# Designing a minibinder against a bacterial blue copper domain protein

The target was a bacterial blue (type 1) copper domain-containing protein.

Target sequence: MRKFGRMGWVFPGLLLAAPLAAQGSGPAAELEPATIEVRMVDKGPTRFVFEPADIQVRPGDRVVWVQAGVMPHNVEFTEGPPEFAIAGVPASPFLTMKGQRWELVIDERFEAGRYAYICTPHVAMGMRGTIEVLDGSK

Starting binder sequence: MDEVFEFFDKMTPEEVKELLKYYEGQYRVLKRKAKNSGGADRERYEEVLEMFDIYIDRLKAKQ

Structure prediction before any mutation:
Amino acid sequence: MRKFGRMGWVFPGLLLAAPLAAQGSGPAAELEPATIEVRMVDKGPTRFVFEPADIQVRPGDRVVWVQAGVMPHNVEFTEGPPEFAIAGVPASPFLTMKGQRWELVIDERFEAGRYAYICTPHVAMGMRGTIEVLDGSK
Amino acid sequence: MDEVFEFFDKMTPEEVKELLKYYEGQYRVLKRKAKNSGGADRERYEEVLEMFDIYIDRLKAKQ
């Protein structure tokens, strides 16, 4: 990974030298989407969890699930606000190797409200999570 | 794989029995999901089913 020609240490520096702060600067830039990480953790032989289990996000945020253990885990939405179309958000692939990631952008499919999801094979062991999508229009 | 087997090796006999029973039940759940899925989704479920076969066999061998 440390194989870098002349690019290894300079890539981002030139972007910082762009005095055109007006590009992307201003109130909208201060509200740039956040990335929220949720770890999938093997706490014990029969205990698997999402950490944090409950998160709050704004429209446009990105949620990243990271496999932190060794057992296969996925993300399957099971509940949402009345207009939420669960079929419009397919279950994630199974993350089977430590370090694997799955990302979801909180786009227009997600109205403000509370969403619940599970790890399909581990739901009976309590592997559940929630996402509260805040009303960003207020 | 070795990390999963190490995880199993730390378990008590009661935990092995409980986890085995659970995975045997979840195998049927995932098998049904695979049958009701197509394309990449089915392939994902089928891949995990093969891994569960290995886990079940290993847990049975520890009993």

All structures and binding outcomes described here were computed by a model, and none was measured.

## Positions across the binder's three helices

Round 1 introduced R44V in helix 3. The starting binder had no reliable placement on the target, so no contacts could be assigned to R44 or any of its other residues. With R44V, the modelled complex seemed about as tightly bound as before. Its placement stayed uncertain, and the starting sequence remained the working design.

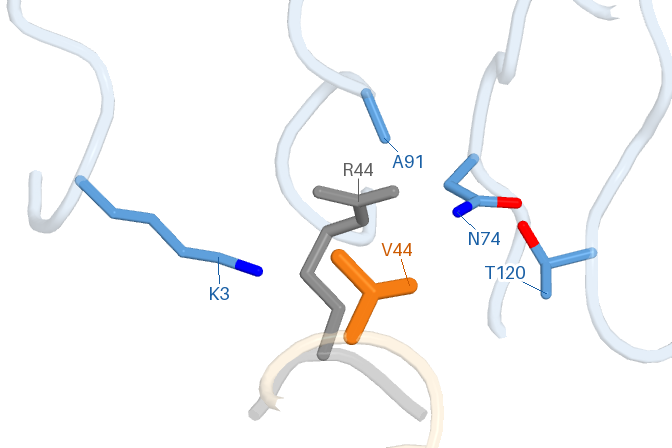
R44V near target N74, A91 and T120, with the earlier binder overlaid on the new pose (old side chain gray, new side chain orange, target residues blue). Here and below, any dashes link polar atoms that lie close in one sampled model; the text follows the consensus of the predictions, so the two can differ.

Round 2 tested Y23W, enlarging an aromatic residue in helix 2. According to the structural model, the mutation decreased binding. No dependable pose emerged to explain why.

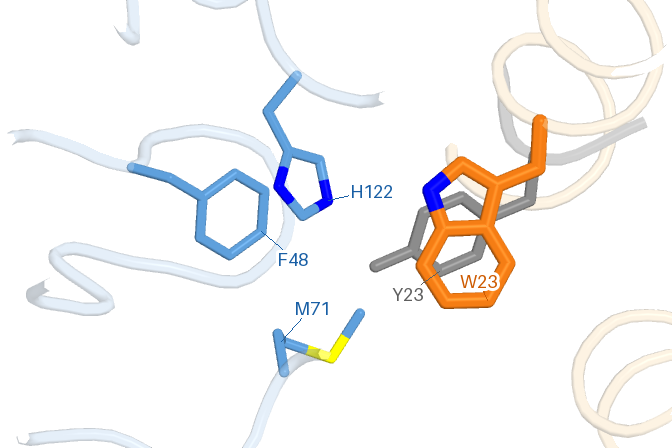
Y23W with target F48, M71 and H122.

In round 3, F8M exchanged a ring in helix 1 for a flexible hydrophobic chain. It was predicted to neither help nor hurt binding. The binder still lacked a defined site, and F8 was retained.

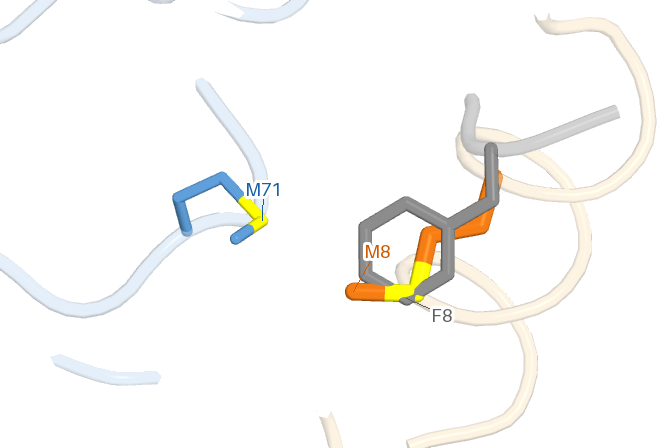
F8M beside target M71.

Round 4 reversed a charge in helix 1 with E3R. With this mutation, the predicted complex seemed more loosely bound. The pose was too uncertain to attribute the loss to any charged target residue.

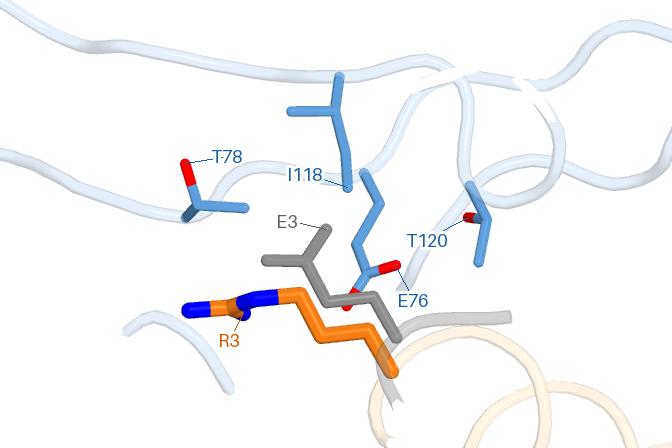
E3R near target E76, T78, I118 and T120, with the earlier binder overlaid on the new pose.

Round 5 removed an aromatic ring from helix 3 through Y55A. The model indicated decreased binding to the target. No contacts could be trusted, although the loss of hydrophobic surface may have contributed.

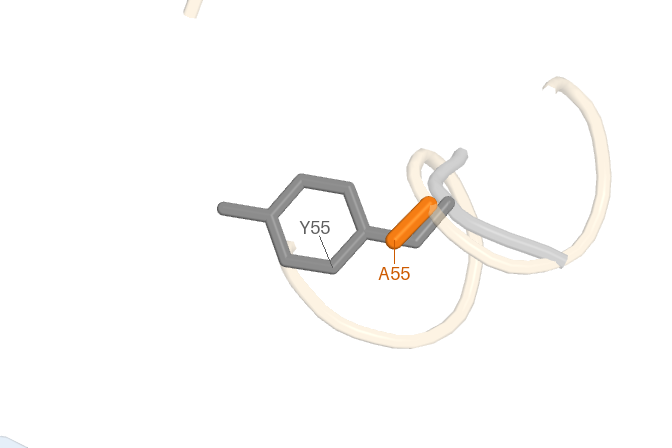
Y55A, with the earlier binder overlaid on the new pose and no target residue near enough to draw.

In round 6, K33E replaced a positive charge in helix 2 with a negative one. When evaluated, it hurt predicted binding. E33 had no identifiable partner, leaving the cause open.

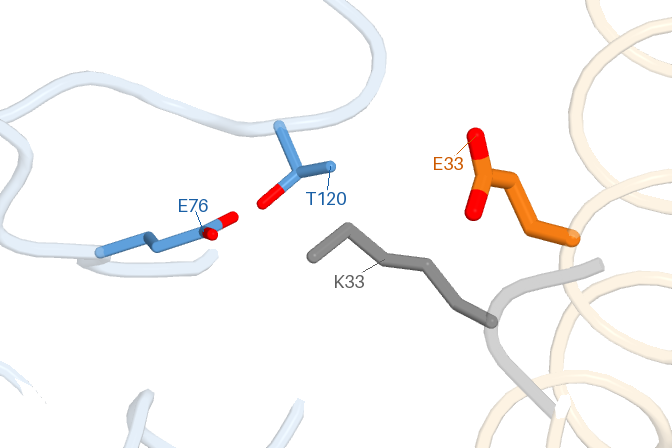
K33E with target E76 and T120.

Round 7 introduced Y22W, trading a phenol in helix 2 for a larger indole. The modelled complex appeared more loosely bound, and it offered no settled interface from which to infer a reason.

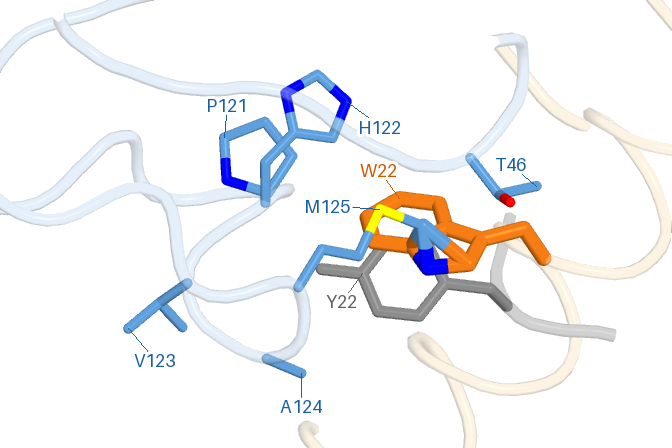
Y22W with target T46 and the P121 to M125 stretch.

## Helix 3, positions 48 to 55

Round 8 tested V48W, placing a bulky ring where a compact valine had no assignable contacts. According to the model, binding decreased. The binder's orientation remained unresolved.

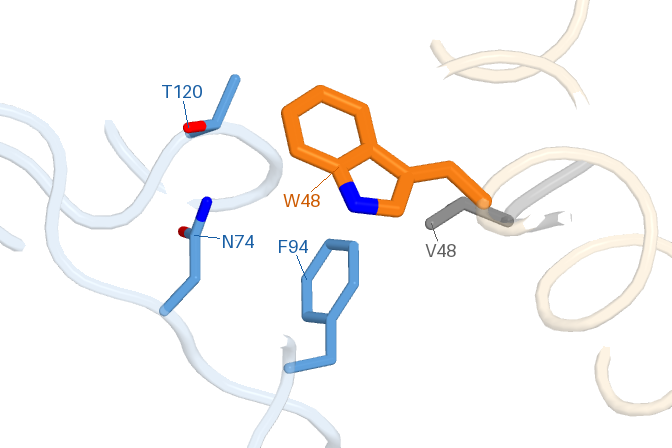
V48W near target N74, F94 and T120, with the earlier binder overlaid on the new pose.

Round 9 made the same position polar with V48Q. This also hurt predicted binding, again without a reliable pose. Together, the two results suggested that position 48 preferred a small hydrophobic side chain.

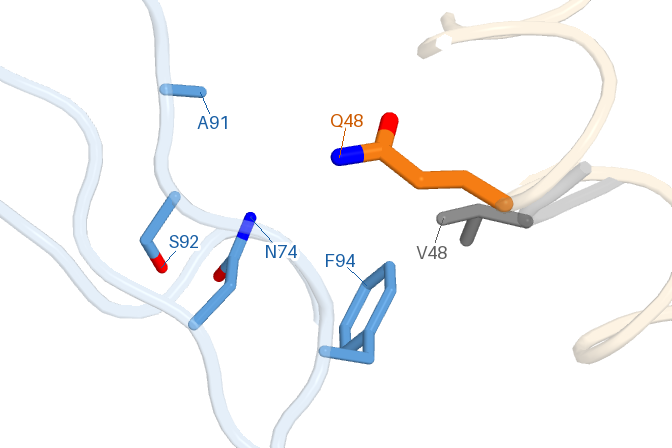
V48Q near target N74, A91, S92 and F94, with the earlier binder overlaid on the new pose.

In round 10, M51F replaced a methionine with no established partner. The computed complex seemed about as tightly bound as the working design. F51 rested against target T96, but this contact brought no clear benefit and the mutation was not kept.

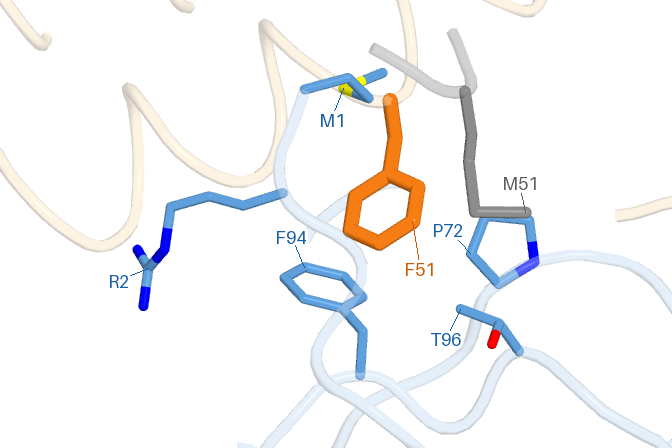
M51F with target residues including P72, F94 and T96.

Round 11 introduced Y55F, removing the hydroxyl from a tyrosine whose contacts were likewise undefined. According to the structural model, binding increased greatly. F55 packed against target loop residues M71 and P72. These nonpolar side chains probably suited a plain ring better than one bearing a hydroxyl, which is costly to bury without a partner. The earlier loss with Y55A suggested that the ring itself was useful. Y55F entered the working design.

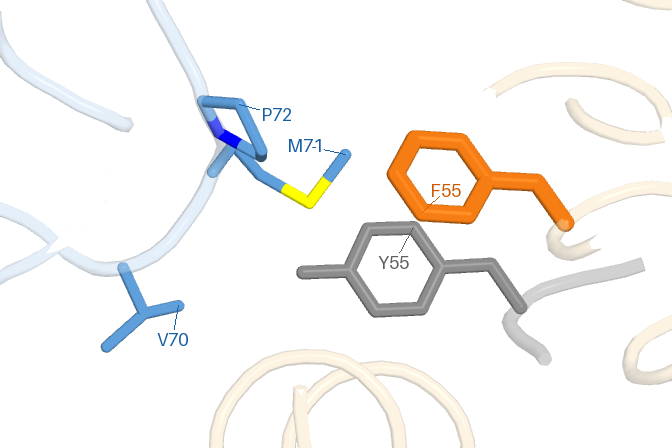
Y55F with target V70, M71 and P72.

## Helices 1 and 2 against the target loops

Round 12 made the same chemical change in helix 2, Y22F. Binder Y22 had hydrogen bonded to the backbone of target P121 and lain against A124 and M125. The mutation severely hurt predicted binding, and the binder lost its defined placement. In this version of the design, the hydroxyl's bond may have been needed to anchor helix 2 to the loop.

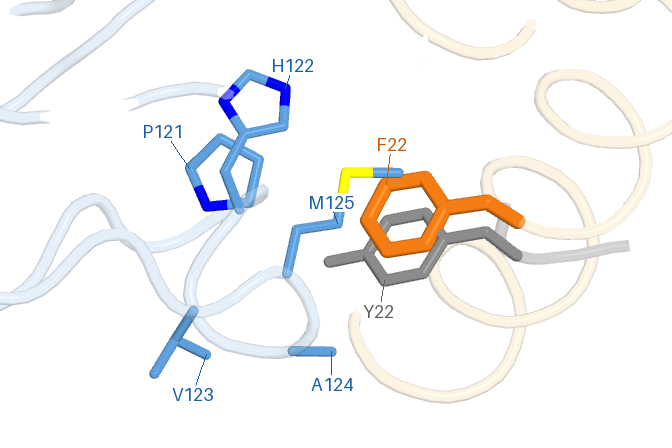
Y22F with target residues P121 to M125.

Round 13 tested Q26R, one turn along helix 2, where the glutamine had touched target A124. With Q26R, the modelled complex seemed more tightly bound. R26 hydrogen bonded to the backbone of target T120. Elsewhere, binder L19 gained contact with target M125, binder Y23 with target H122, and binder Y45 formed a hydrogen bond to target E76. The longer arginine plausibly reached a backbone carbonyl and helped seat both helices 2 and 3. Q26R was carried forward alongside Y55F.

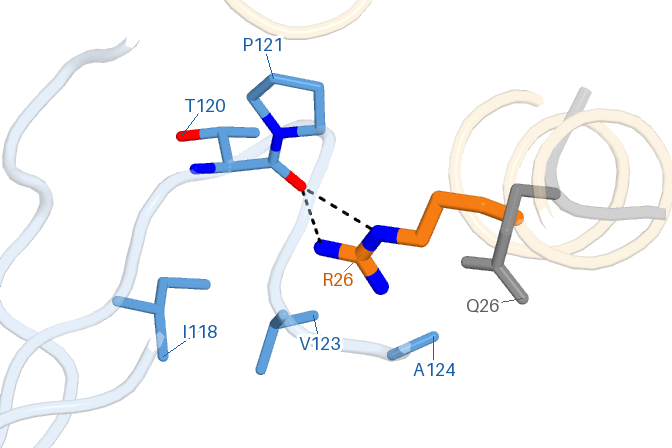
Q26R with target I118, T120, P121, V123 and A124.

In round 14, F8W enlarged a helix 1 residue that had packed against target M71. The model predicted a large decrease in binding, and the variant could no longer be placed reliably. The indole was probably too bulky for the space beside M71. The slimmer methionine had been tolerated here, though in a binder that had no defined pose.

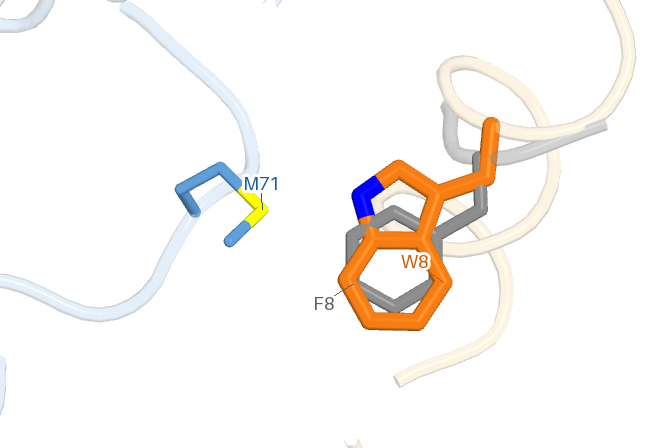
F8W beside target M71, with the variant overlaid on the earlier design's pose.

## The surface around target E76 and T120

Round 15 introduced R44W in helix 3. Binder R44 had formed a salt bridge with target E76 and packed against both E76 and A91. The mutation hurt predicted binding substantially. W44 lay against target N74 and F94 instead, and binder Y45 lost contact with target T120. The new packing apparently could not replace a polar interaction with E76. R44V had been neutral, but was tested before that interaction was evident.

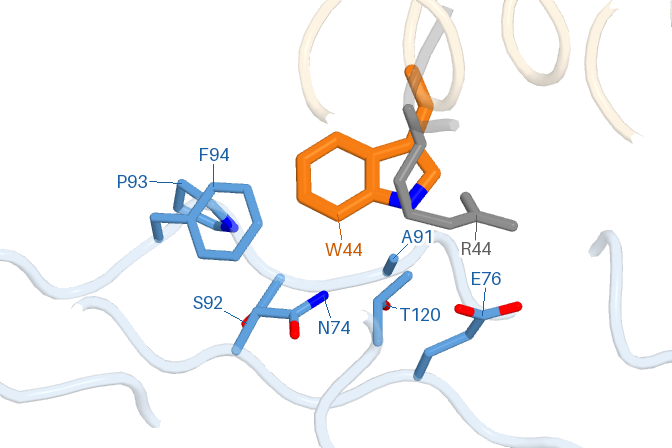
R44W with target residues including N74, E76, A91, F94 and T120.

Round 16 changed the neighboring residue with Y45I. The tyrosine had hydrogen bonded to target E76 and rested on T120. With Y45I, the modelled complex seemed far more loosely bound. I45 made no persistent contact with the target, and binder V48 also lost its contact with target T120. Isoleucine, shorter and unable to donate a side-chain hydrogen bond, likely left this part of helix 3 untethered.

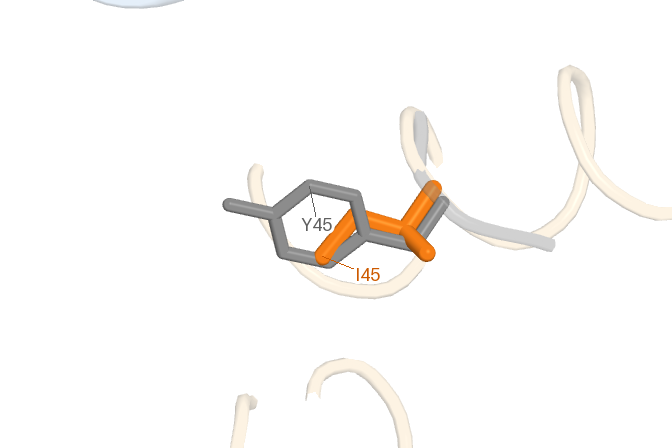
Y45I, with the earlier binder overlaid on the new pose and no target residue within drawing range.

Round 17 combined Y22L in helix 2 with R44H in helix 3. By this stage, binder Y22 touched only target M125, while R44 retained its salt bridge to target E76 and its contact with A91. According to the structural model, the pair increased binding. L22 packed against target T46 and M125, and H44 hydrogen bonded to target E76 and T120 while lying against A91 and T120. Binder R26 and M51 gained contact with target P121, whereas binder L19 lost target M125.

Histidine may have suited the site by preserving a polar link to E76 while also engaging T120. Leucine may have been acceptable because Y22 no longer made its backbone hydrogen bond, and R26 now bonded to the same loop. Neither mutation was tested alone, so the gain could not be assigned to either. Both joined the working design.

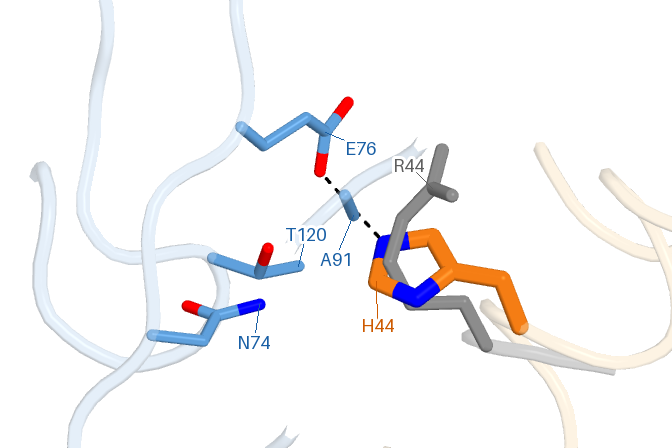
R44H with target N74, E76, A91 and T120.

Round 18 tested L30F in helix 2, where the leucine had packed against target T120. The mutation greatly hurt computed binding. F30 still touched T120, and binder L19 regained target M125, but binder R26, Y45 and V48 lost their packing against target V123, T120 and P121, respectively. The larger, rigid ring probably pushed its neighbors away from the loop. L30 was retained.

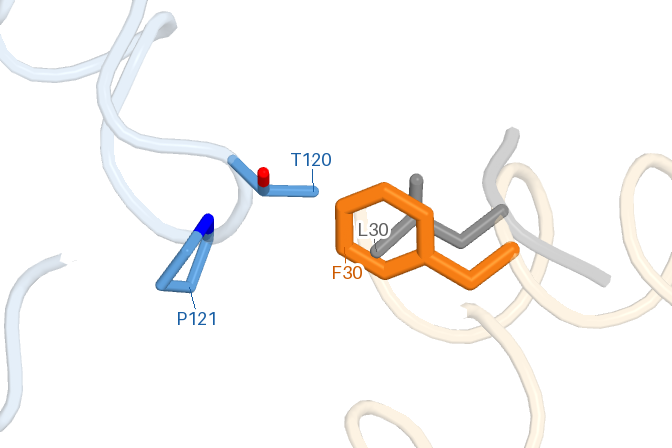
L30F with target T120 and P121.

## The interface as a whole

The best design was that of round 17, carrying Y22L, Q26R, R44H and Y55F. It was predicted to bind far better than the starting sequence, and its interface was modelled with confidence.

Final binder sequence: MDEVFEFFDKMTPEEVKELLKLYEGRYRVLKRKAKNSGGADREHYEEVLEMFDIFIDRLKAKQ

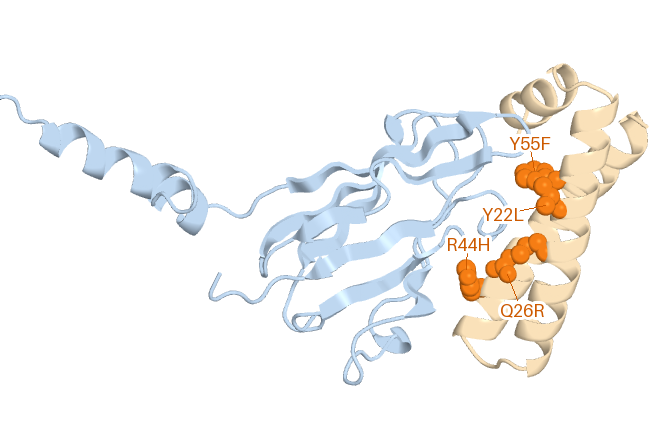
The final complex, with the target in pale blue, the binder in pale orange and side chains that differ from the start as orange spheres.

The predictions favored hydrophobic coverage of the target's loops. Binder V4, F7, F8 and F55 gathered around target M71, with phenylalanine the best residue tried at position 55. Binder V48, M51 and F52 covered target P121, and V48 and M51 also reached F94. Target P45 was contacted by binder F7, M11 and E15, and target T46 by binder E18, L19 and L22. Several of these positions were never varied, so their roles rested on the modelled structure alone.

Beside this packing, the predictions favored side chains able to hydrogen bond: arginine at 26 to the target T120 backbone, tyrosine at 23 to target H122, and tyrosine at 45 to target E76. Position 44 also called for a polar partner for E76, with histidine there and leucine at 22 the best combination tested.

The predictions disfavored added bulk at binder positions 8, 22, 23, 30 and 48, glutamine at 48, and removal of the ring at 55. Charge reversals at 3 and 33 also fared poorly in the starting design, for unclear reasons. Above all, they favored a plain ring against the nonpolar M71 and P72 patch, and keeping polar groups wherever these bonded to target E76 or to the loop backbone at T120 and P121.